Mutations in a minibinder against a Pirellulaceae STAS/SEC14 domain-containing protein

Target sequence, possibly a single domain of the protein: MSDTCIGMLEHPEYLEFVISGDPTEQEWISLLHEIVESISRTGKPRVFIDASQIDHPVDSMIRYRMGIRTGETFGVLARIAALRPVWNDDNFWETVATNRGAIAKSGEDRSALIEWLLCDE

Starting binder, 91 residues: EIYRKVAEFELELSAGNEVEVEVVFNKEYDVYEIEVKDKENKKDIFFVIGENTLEVYVNGKMVKKEKIKQEEALPKVSKALGLSEDLKLVN

The predicted pose of the binder on its target:
Amino acid sequence: MSDTCIGMLEHPEYLEFVISGDPTEQEWISLLHEIVESISRTGKPRVFIDASQIDHPVDSMIRYRMGIRTGETFGVLARIAALRPVWNDDNFWETVATNRGAIAKSGEDRSALIEWLLCDE
Amino acid sequence: EIYRKVAEFELELSAGNEVEVEVVFNKEYDVYEIEVKDKENKKDIFFVIGENTLEVYVNGKMVKKEKIKQEEALPKVSKALGLSEDLKLVN
């Protein structure tokens, strides 16, 4: 059973995606596909994902697999920041994704993440 | 189906803490995914055993990456968990 919501907001310099509820692994995969399509449509390769409103902890196997998919899907073609929910105290997704070539960062501080996302370095 | 659950059980480690172990074979990447959850100590250990590699993560940080054949990595992980017999994940 899923009550997942995905929203998208286009900013001048980046794309923002908001995901809430209790997404299944397939719904996380669908989010990645939406991000790819949105980057192609807008030409904006900087992406902010607000995952702070996810209802339940995401299984570490799912976080591992999403890290792999993130690296394979984007590599260096996008810069991705993710805001973690308060119950998620580690950077497992970021670790796996960056080990596979992604430019990715996760954290708890929206302002710091946006600052990182907009940095050219 | 790309994920095949191989085993799931609870285990008491030698230190006395109890952990939950789940083993899945991931056909998409040809790896065994092994998660060890210690809720009491808020510790998650994640092993990834590929054909020729072993990766170990503790609370989302990679602490080990080793070139090792899958048939050798399975006993090594079993020993690290203190199992009386090696995990037999062939199926």

The site on the target was mostly helical. It offered nonpolar and aromatic surface at Met61, Tyr64, Ile68, Phe92 and Val96, along with arginines at 63, 65, 69 and 100 and the acids Glu25, Asp59 and Asp90. The binder faced it with several strands and their connecting loops.

Every structure here, and every gain, loss or lack of change, was computed rather than measured. Each variant was made by mutating the running best binder, initially the starting design, and was compared with it.

1. The variant p.Tyr29Arg + p.Phe46Trp changed a loop tyrosine that touched target Ile68 and hydrogen-bonded to Glu72, and a strand 4 phenylalanine that lay against target Ser60, Met61, Tyr64 and Phe92. The pair was expected to weaken binding. No reliable complex emerged, so neither mutation could be singled out.

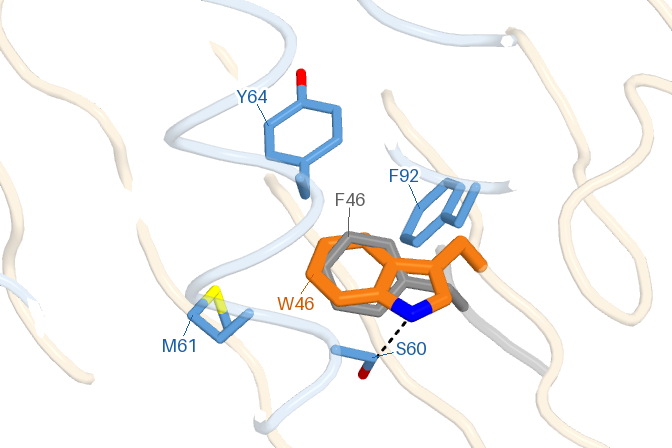
The p.Phe46Trp mutation, with the old side chain in gray, the new one in orange, and target Ser60, Met61, Tyr64 and Phe92 in blue. Each close-up shows one of several predicted models, with close polar atoms joined by dashes; only those that persist from model to model count as bonds in the text.

2. In p.Phe46Ile + p.Tyr57Met, the same phenylalanine was replaced along with a strand 5 tyrosine that rested on target Phe92, Thr95 and Val96. In the prediction, this seemed to hurt binding badly. The binder's placement became uncertain. Flat rings may have covered this patch better than aliphatic chains, though the two effects were not separated.

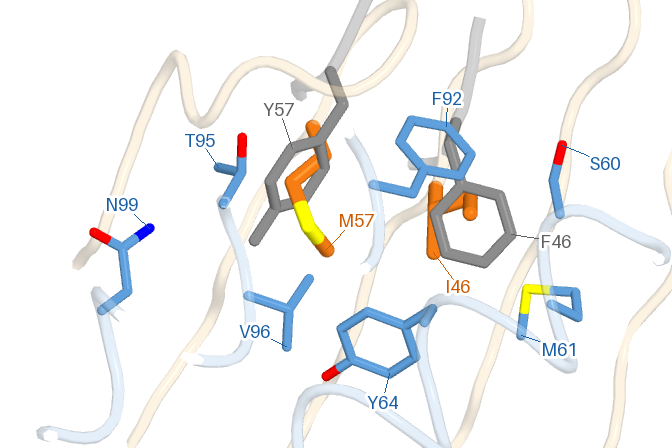
The p.Phe46Ile + p.Tyr57Met mutations near target Met61, Tyr64, Phe92, Thr95 and Val96.

3. The mutation p.Glu55Tyr replaced a strand 5 glutamate that formed a salt bridge with target Arg100. The computed verdict was much worse binding. The binder could not be placed with confidence. A bulky, neutral ring was plausibly a poor substitute for an acid facing arginine.

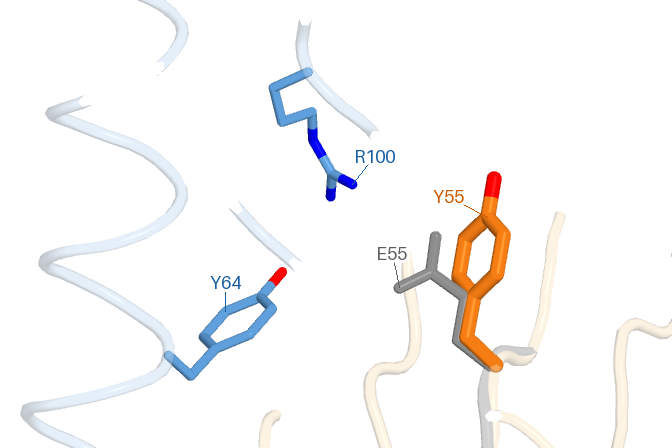
The p.Glu55Tyr variant laid onto the earlier design's pose, with target Tyr64 and Arg100.

4. On strand 3, p.Glu35Asp shortened an acid that hydrogen-bonded to target Ser60 and sat near the like charge of target Asp59. Predicted target engagement improved relative to the running best. Binder Asp35 remained near Asp59, while binder Asp44 took up a hydrogen bond to Ser60 and binder Tyr3 lost touch with target Glu25 and Arg65. The shorter chain perhaps let its neighbors settle better, but the contacts gave no clear explanation. This variant became the running best.

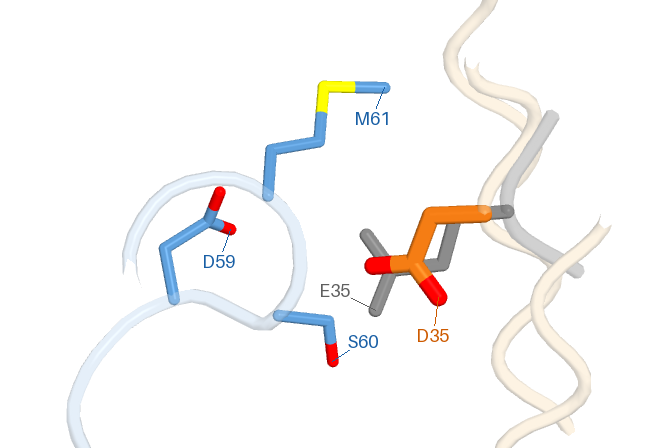
The p.Glu35Asp mutation beside target Asp59, Ser60 and Met61.

5. The pair p.Glu22Met + p.Gly60Arg altered a strand 2 glutamate that touched target Met61 near Asp59, and a loop glycine whose backbone hydrogen-bonded to target Thr95. The model expected binding to fall sharply. Binder Met22 kept the methionine contact. Binder Arg60 reached target Phe92 and paired with Asp90, but approached the positive Arg63, and the backbone bond disappeared. Repulsion or a disturbed loop may have outweighed the new contacts, although Met22 could have contributed.

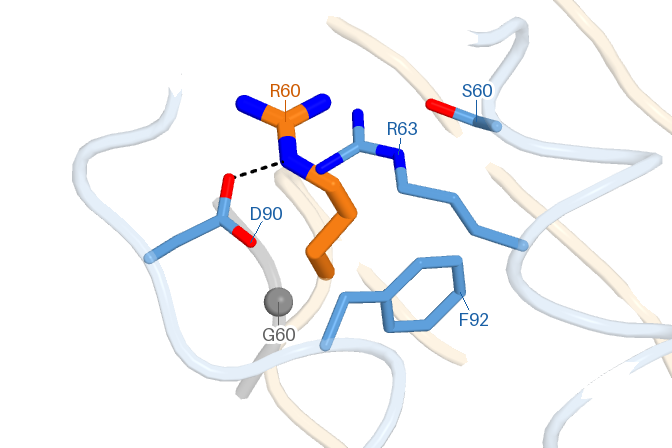
The p.Gly60Arg mutation among target Ser60, Arg63, Asp90 and Phe92.

6. With p.Glu33Tyr, a ring replaced the strand 3 glutamate that lay across target Met61, Tyr64 and Arg65 and formed a salt bridge with that arginine. By prediction, this was probably a far worse binder. The tyrosine kept the first two contacts but lost Arg65, and the bridge from binder Glu28 to target Arg69 also broke. Despite some new contacts elsewhere, the ring seemed to cost a charge pair and unsettle the surrounding interface.

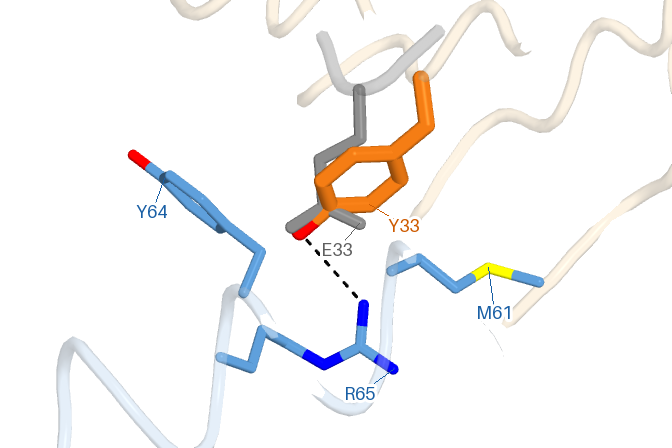
The p.Glu33Tyr mutation against target Met61, Tyr64 and Arg65.

7. The variant p.Asn26Met + p.Tyr57Phe changed a strand 2 asparagine that grazed target Arg65 and removed the hydroxyl from the tyrosine on target Phe92, Thr95 and Val96. It was expected to weaken binding. Binder Met26 settled against Arg65, while binder Phe57 no longer reached Thr95. The hydroxyl may have helped at that polar edge, but neither mutation was tested alone.

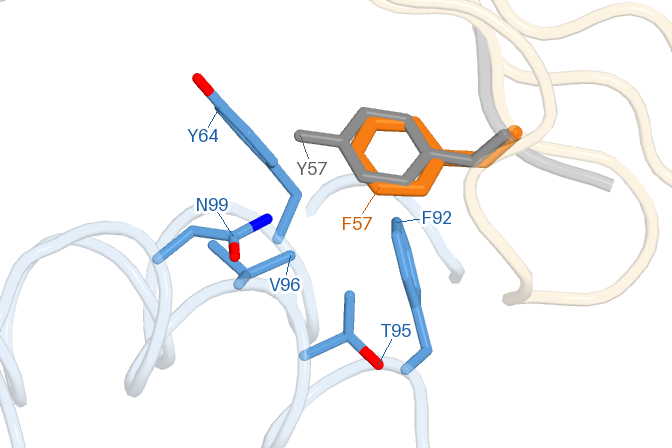
The p.Tyr57Phe mutation with target Tyr64, Phe92, Thr95, Val96 and Asn99.

8. In p.Glu22Asp + p.Glu33Asp, two acids touching target Met61 were shortened, the second being the partner of target Arg65. This seemed to hurt modelled binding severely. No dependable pose was found. Since both charges were retained, reach or nonpolar contact probably mattered at one or both positions.

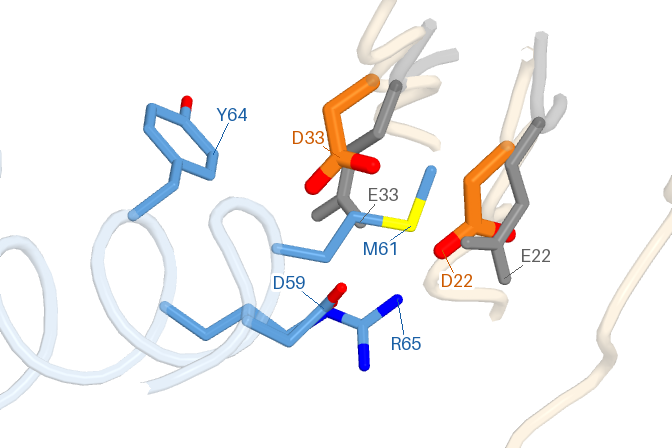
The p.Glu22Asp + p.Glu33Asp variant laid onto the earlier design's pose, with target Asp59, Met61, Tyr64 and Arg65.

9. The mutation p.Asn59Ser shrank a loop residue that only brushed target Asp90. The predicted verdict was steady binding. Serine made similarly faint contact, and binder Asp44 lost its hydrogen bond to target Ser60 at little apparent cost. The position seemed peripheral, and the mutation was not kept.

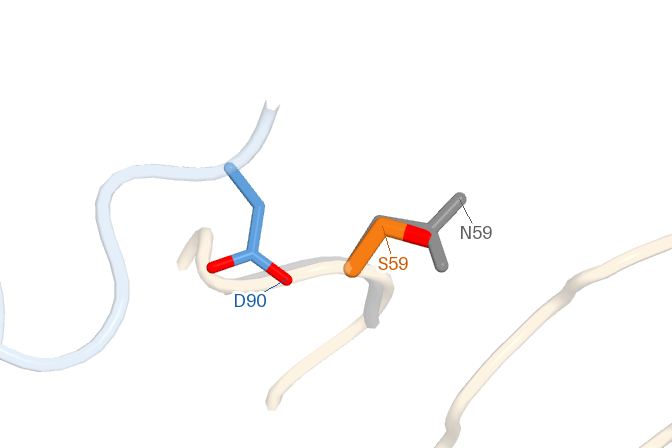
The p.Asn59Ser mutation near target Asp90.

10. In another loop, p.Glu28Asp shortened the acid that formed a salt bridge with target Arg69. Computed target engagement was greatly reduced relative to the running best. The complex was too uncertain to interpret, but aspartate, one methylene shorter, may have fallen short of the arginine.

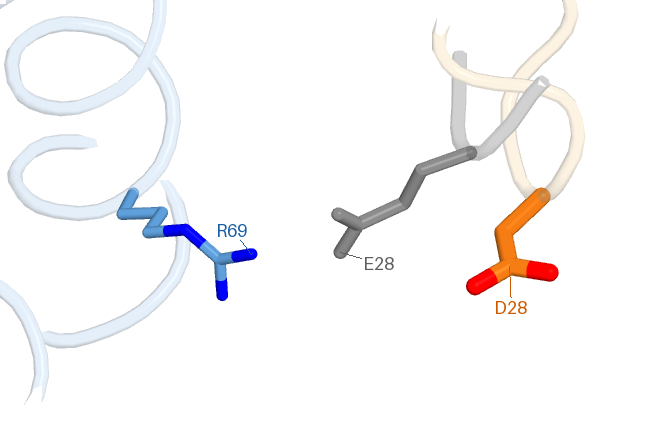
The p.Glu28Asp variant laid onto the earlier design's pose, with target Arg69.

11. Next door, p.Tyr29Leu replaced the loop tyrosine, whose one steady partner by then was target Ile68. The model expected binding to rise. Leucine kept that contact, and binder Glu55 regained its salt bridge with target Arg100. A compact nonpolar chain perhaps fitted the isoleucine more easily than the ring had. The mutation joined p.Glu35Asp in the running best.

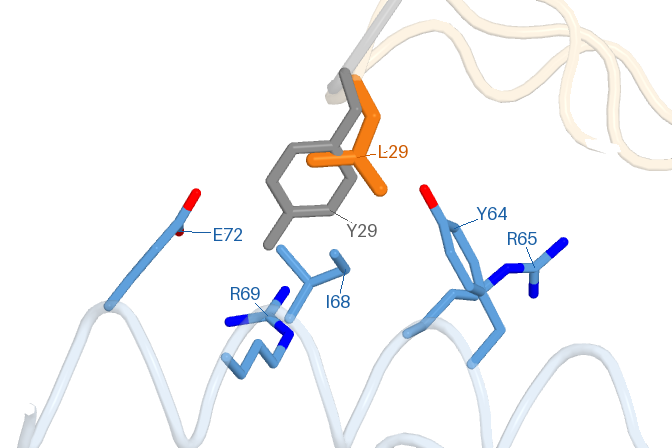
The p.Tyr29Leu mutation with target Tyr64, Arg65, Ile68, Arg69 and Glu72.

12. The pair p.Glu33Tyr + p.Asp35Asn neutralized two strand 3 acids, one paired with target Arg65 and one near target Asp59. The calculation marked it as probably a much worse binder. Binder Asn35 hydrogen-bonded to target Ser60, and binder Tyr33 touched Arg65 without a salt bridge. Binder Glu28 and Leu29 lost their partners. The resemblance to variant 6 suggested that the tyrosine was the main problem.

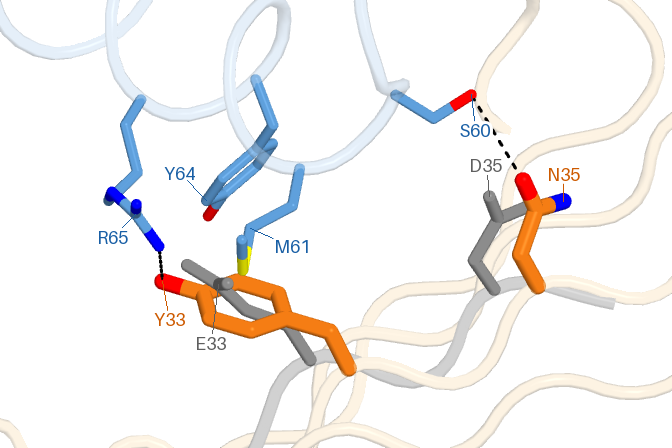
The p.Glu33Tyr + p.Asp35Asn mutations beside target Ser60, Met61, Tyr64 and Arg65.

13. Further along strand 3, p.Lys37Trp replaced a lysine in marginal contact with target Ser60. It was expected to leave binding about as it was. Tryptophan found no lasting partner, which probably explained its small effect. Binder Tyr3 recovered its contacts, while binder Asp44 lost a salt bridge to target Arg63. The running best stayed unchanged.

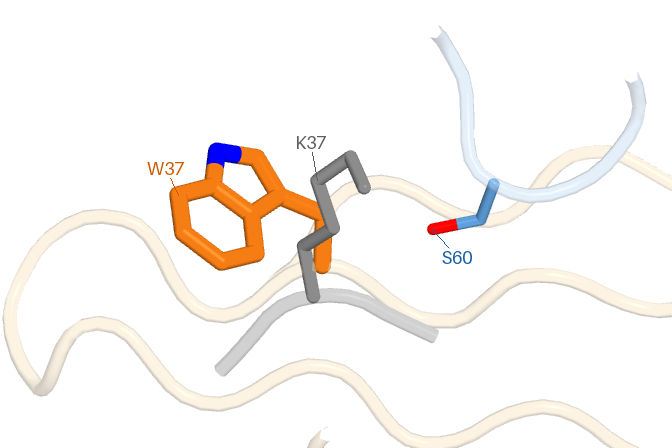
The p.Lys37Trp mutation near target Ser60.

14. On strand 6, p.Lys61Met changed a binder lysine that skimmed target Thr95. This seemed not to matter for predicted binding. The methionine was just as loosely engaged, suggesting that the charge did little here. It was not carried forward.

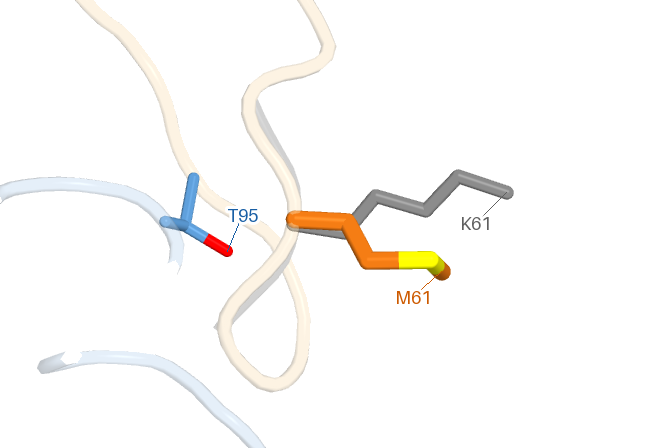
The p.Lys61Met mutation near target Thr95.

15. The variant p.Phe25Arg + p.Val48Ala changed a strand 2 phenylalanine with no consistent target contact and a strand 4 valine that touched target Tyr64. The computed verdict was improved binding. Binder Arg25 also stayed off the target, binder Ala48 still met Tyr64, and binder Tyr3 regained target Glu25 and Arg65. Alanine may have given the target's ring more room, but an indirect effect of the arginine remained possible. Both mutations entered the running best.

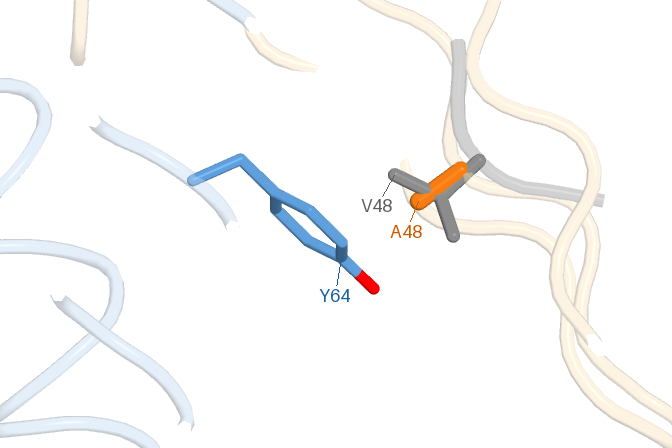
The p.Val48Ala mutation against target Tyr64.

16. With p.Glu28Gln, an amide of similar length replaced the acid paired with target Arg69. Predicted target engagement was comparable to the running best. Glutamine hydrogen-bonded to the same arginine. Read alongside variant 10, this suggested that reach mattered more than charge here. The running best retained glutamate.

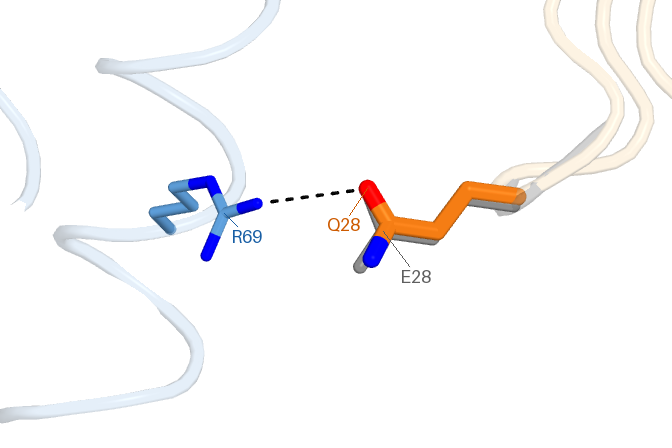
The p.Glu28Gln mutation beside target Arg69.

17. On strand 2, p.Val24Asp put an acid in place of a valine resting on target Met61. The model expected binding to fall. Aspartate kept that contact and added a salt bridge to target Arg65, while binder Gly60 lost a backbone hydrogen bond to target Asp90. The new bridge perhaps did not repay the cost of stripping water from a charge beside methionine.

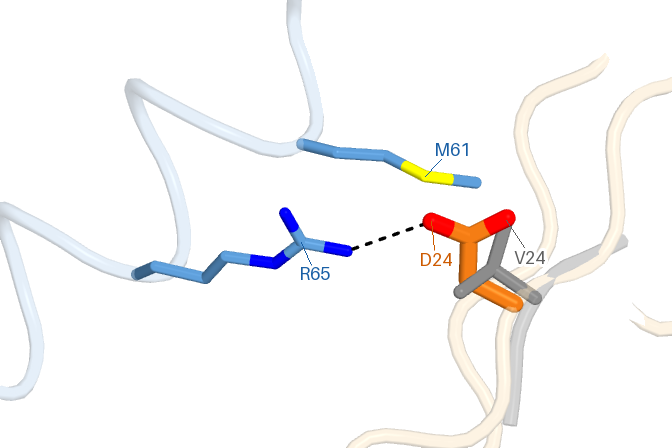
The p.Val24Asp mutation with target Met61 and Arg65.

18. The mutation p.Glu33Arg reversed the charge of the residue lying across target Met61, Tyr64 and Arg65. As modelled, this was probably a far worse binder. No trustworthy pose remained. Repulsion from Arg65 and added bulk were likely causes, consistent with the other variants that gave up this glutamate.

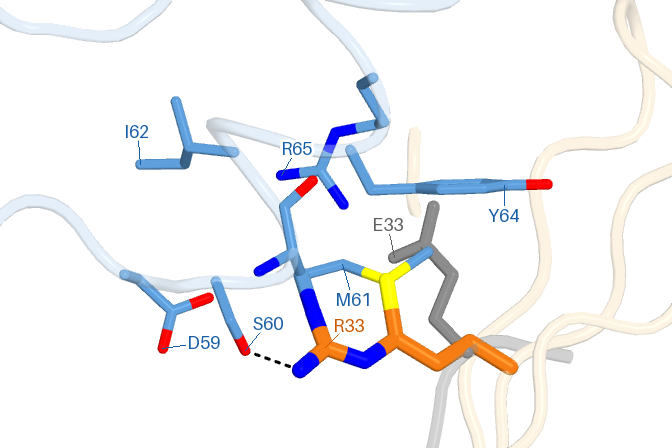
The p.Glu33Arg mutation among target Asp59, Met61, Tyr64 and Arg65.

19. In p.Glu55Leu + p.Gly60Asn, the acid paired with target Arg100 was replaced along with the glycine whose backbone bonded to target Asp90 and Thr95. The pair was expected to weaken binding greatly. The binder's position was unresolved. Either the missing charge or the loss of glycine's backbone freedom could have been responsible.

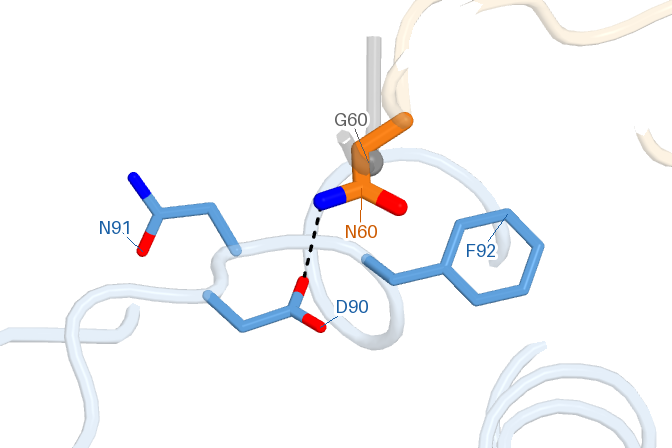
The p.Gly60Asn mutation near target Asp90, Asn91 and Phe92.

The best design overall was variant 15, carrying p.Phe25Arg + p.Tyr29Leu + p.Glu35Asp + p.Val48Ala. It was predicted to bind far better than the starting design, and its interface was modelled with confidence.

Its sequence: EIYRKVAEFELELSAGNEVEVEVVRNKELDVYEIDVKDKENKKDIFFAIGENTLEVYVNGKMVKKEKIKQEEALPKVSKALGLSEDLKLVN

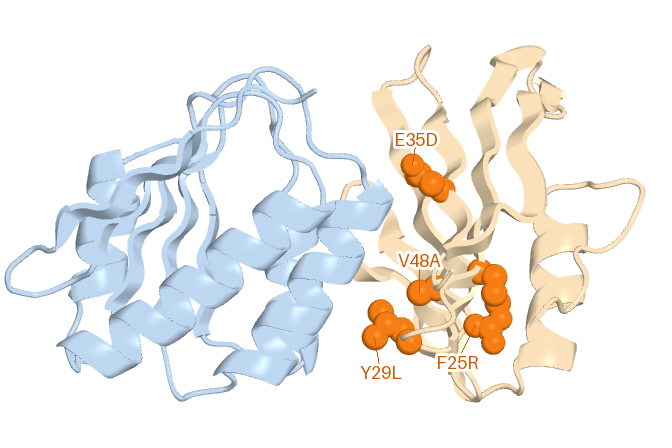
The whole final complex, with the target in pale blue, the binder in pale orange and the side chains that differ from the start as orange spheres.

The predictions favored a binder that met the target's arginines with side chains of suitable length and polarity. That meant glutamate at binder position 33 for target Arg65, glutamate at 55 for target Arg100, and glutamate or glutamine at 28 for target Arg69. They also favored keeping binder Phe46 and Tyr57 over the patch around target Phe92, and binder Gly60 for its backbone hydrogen bonds, although the evidence for these three came only from paired mutations.

Elsewhere, the preferred side chains were modest and nonpolar: binder Val24 on target Met61, Leu29 on target Ile68 and, less certainly, Ala48 on target Tyr64. Aspartate fared better than glutamate at binder position 35, near target Asp59. The predictions argued against shortening binder Glu28, putting a ring or a positive charge at 33, a ring at 55, or an acid at 24, even when that acid added a salt bridge.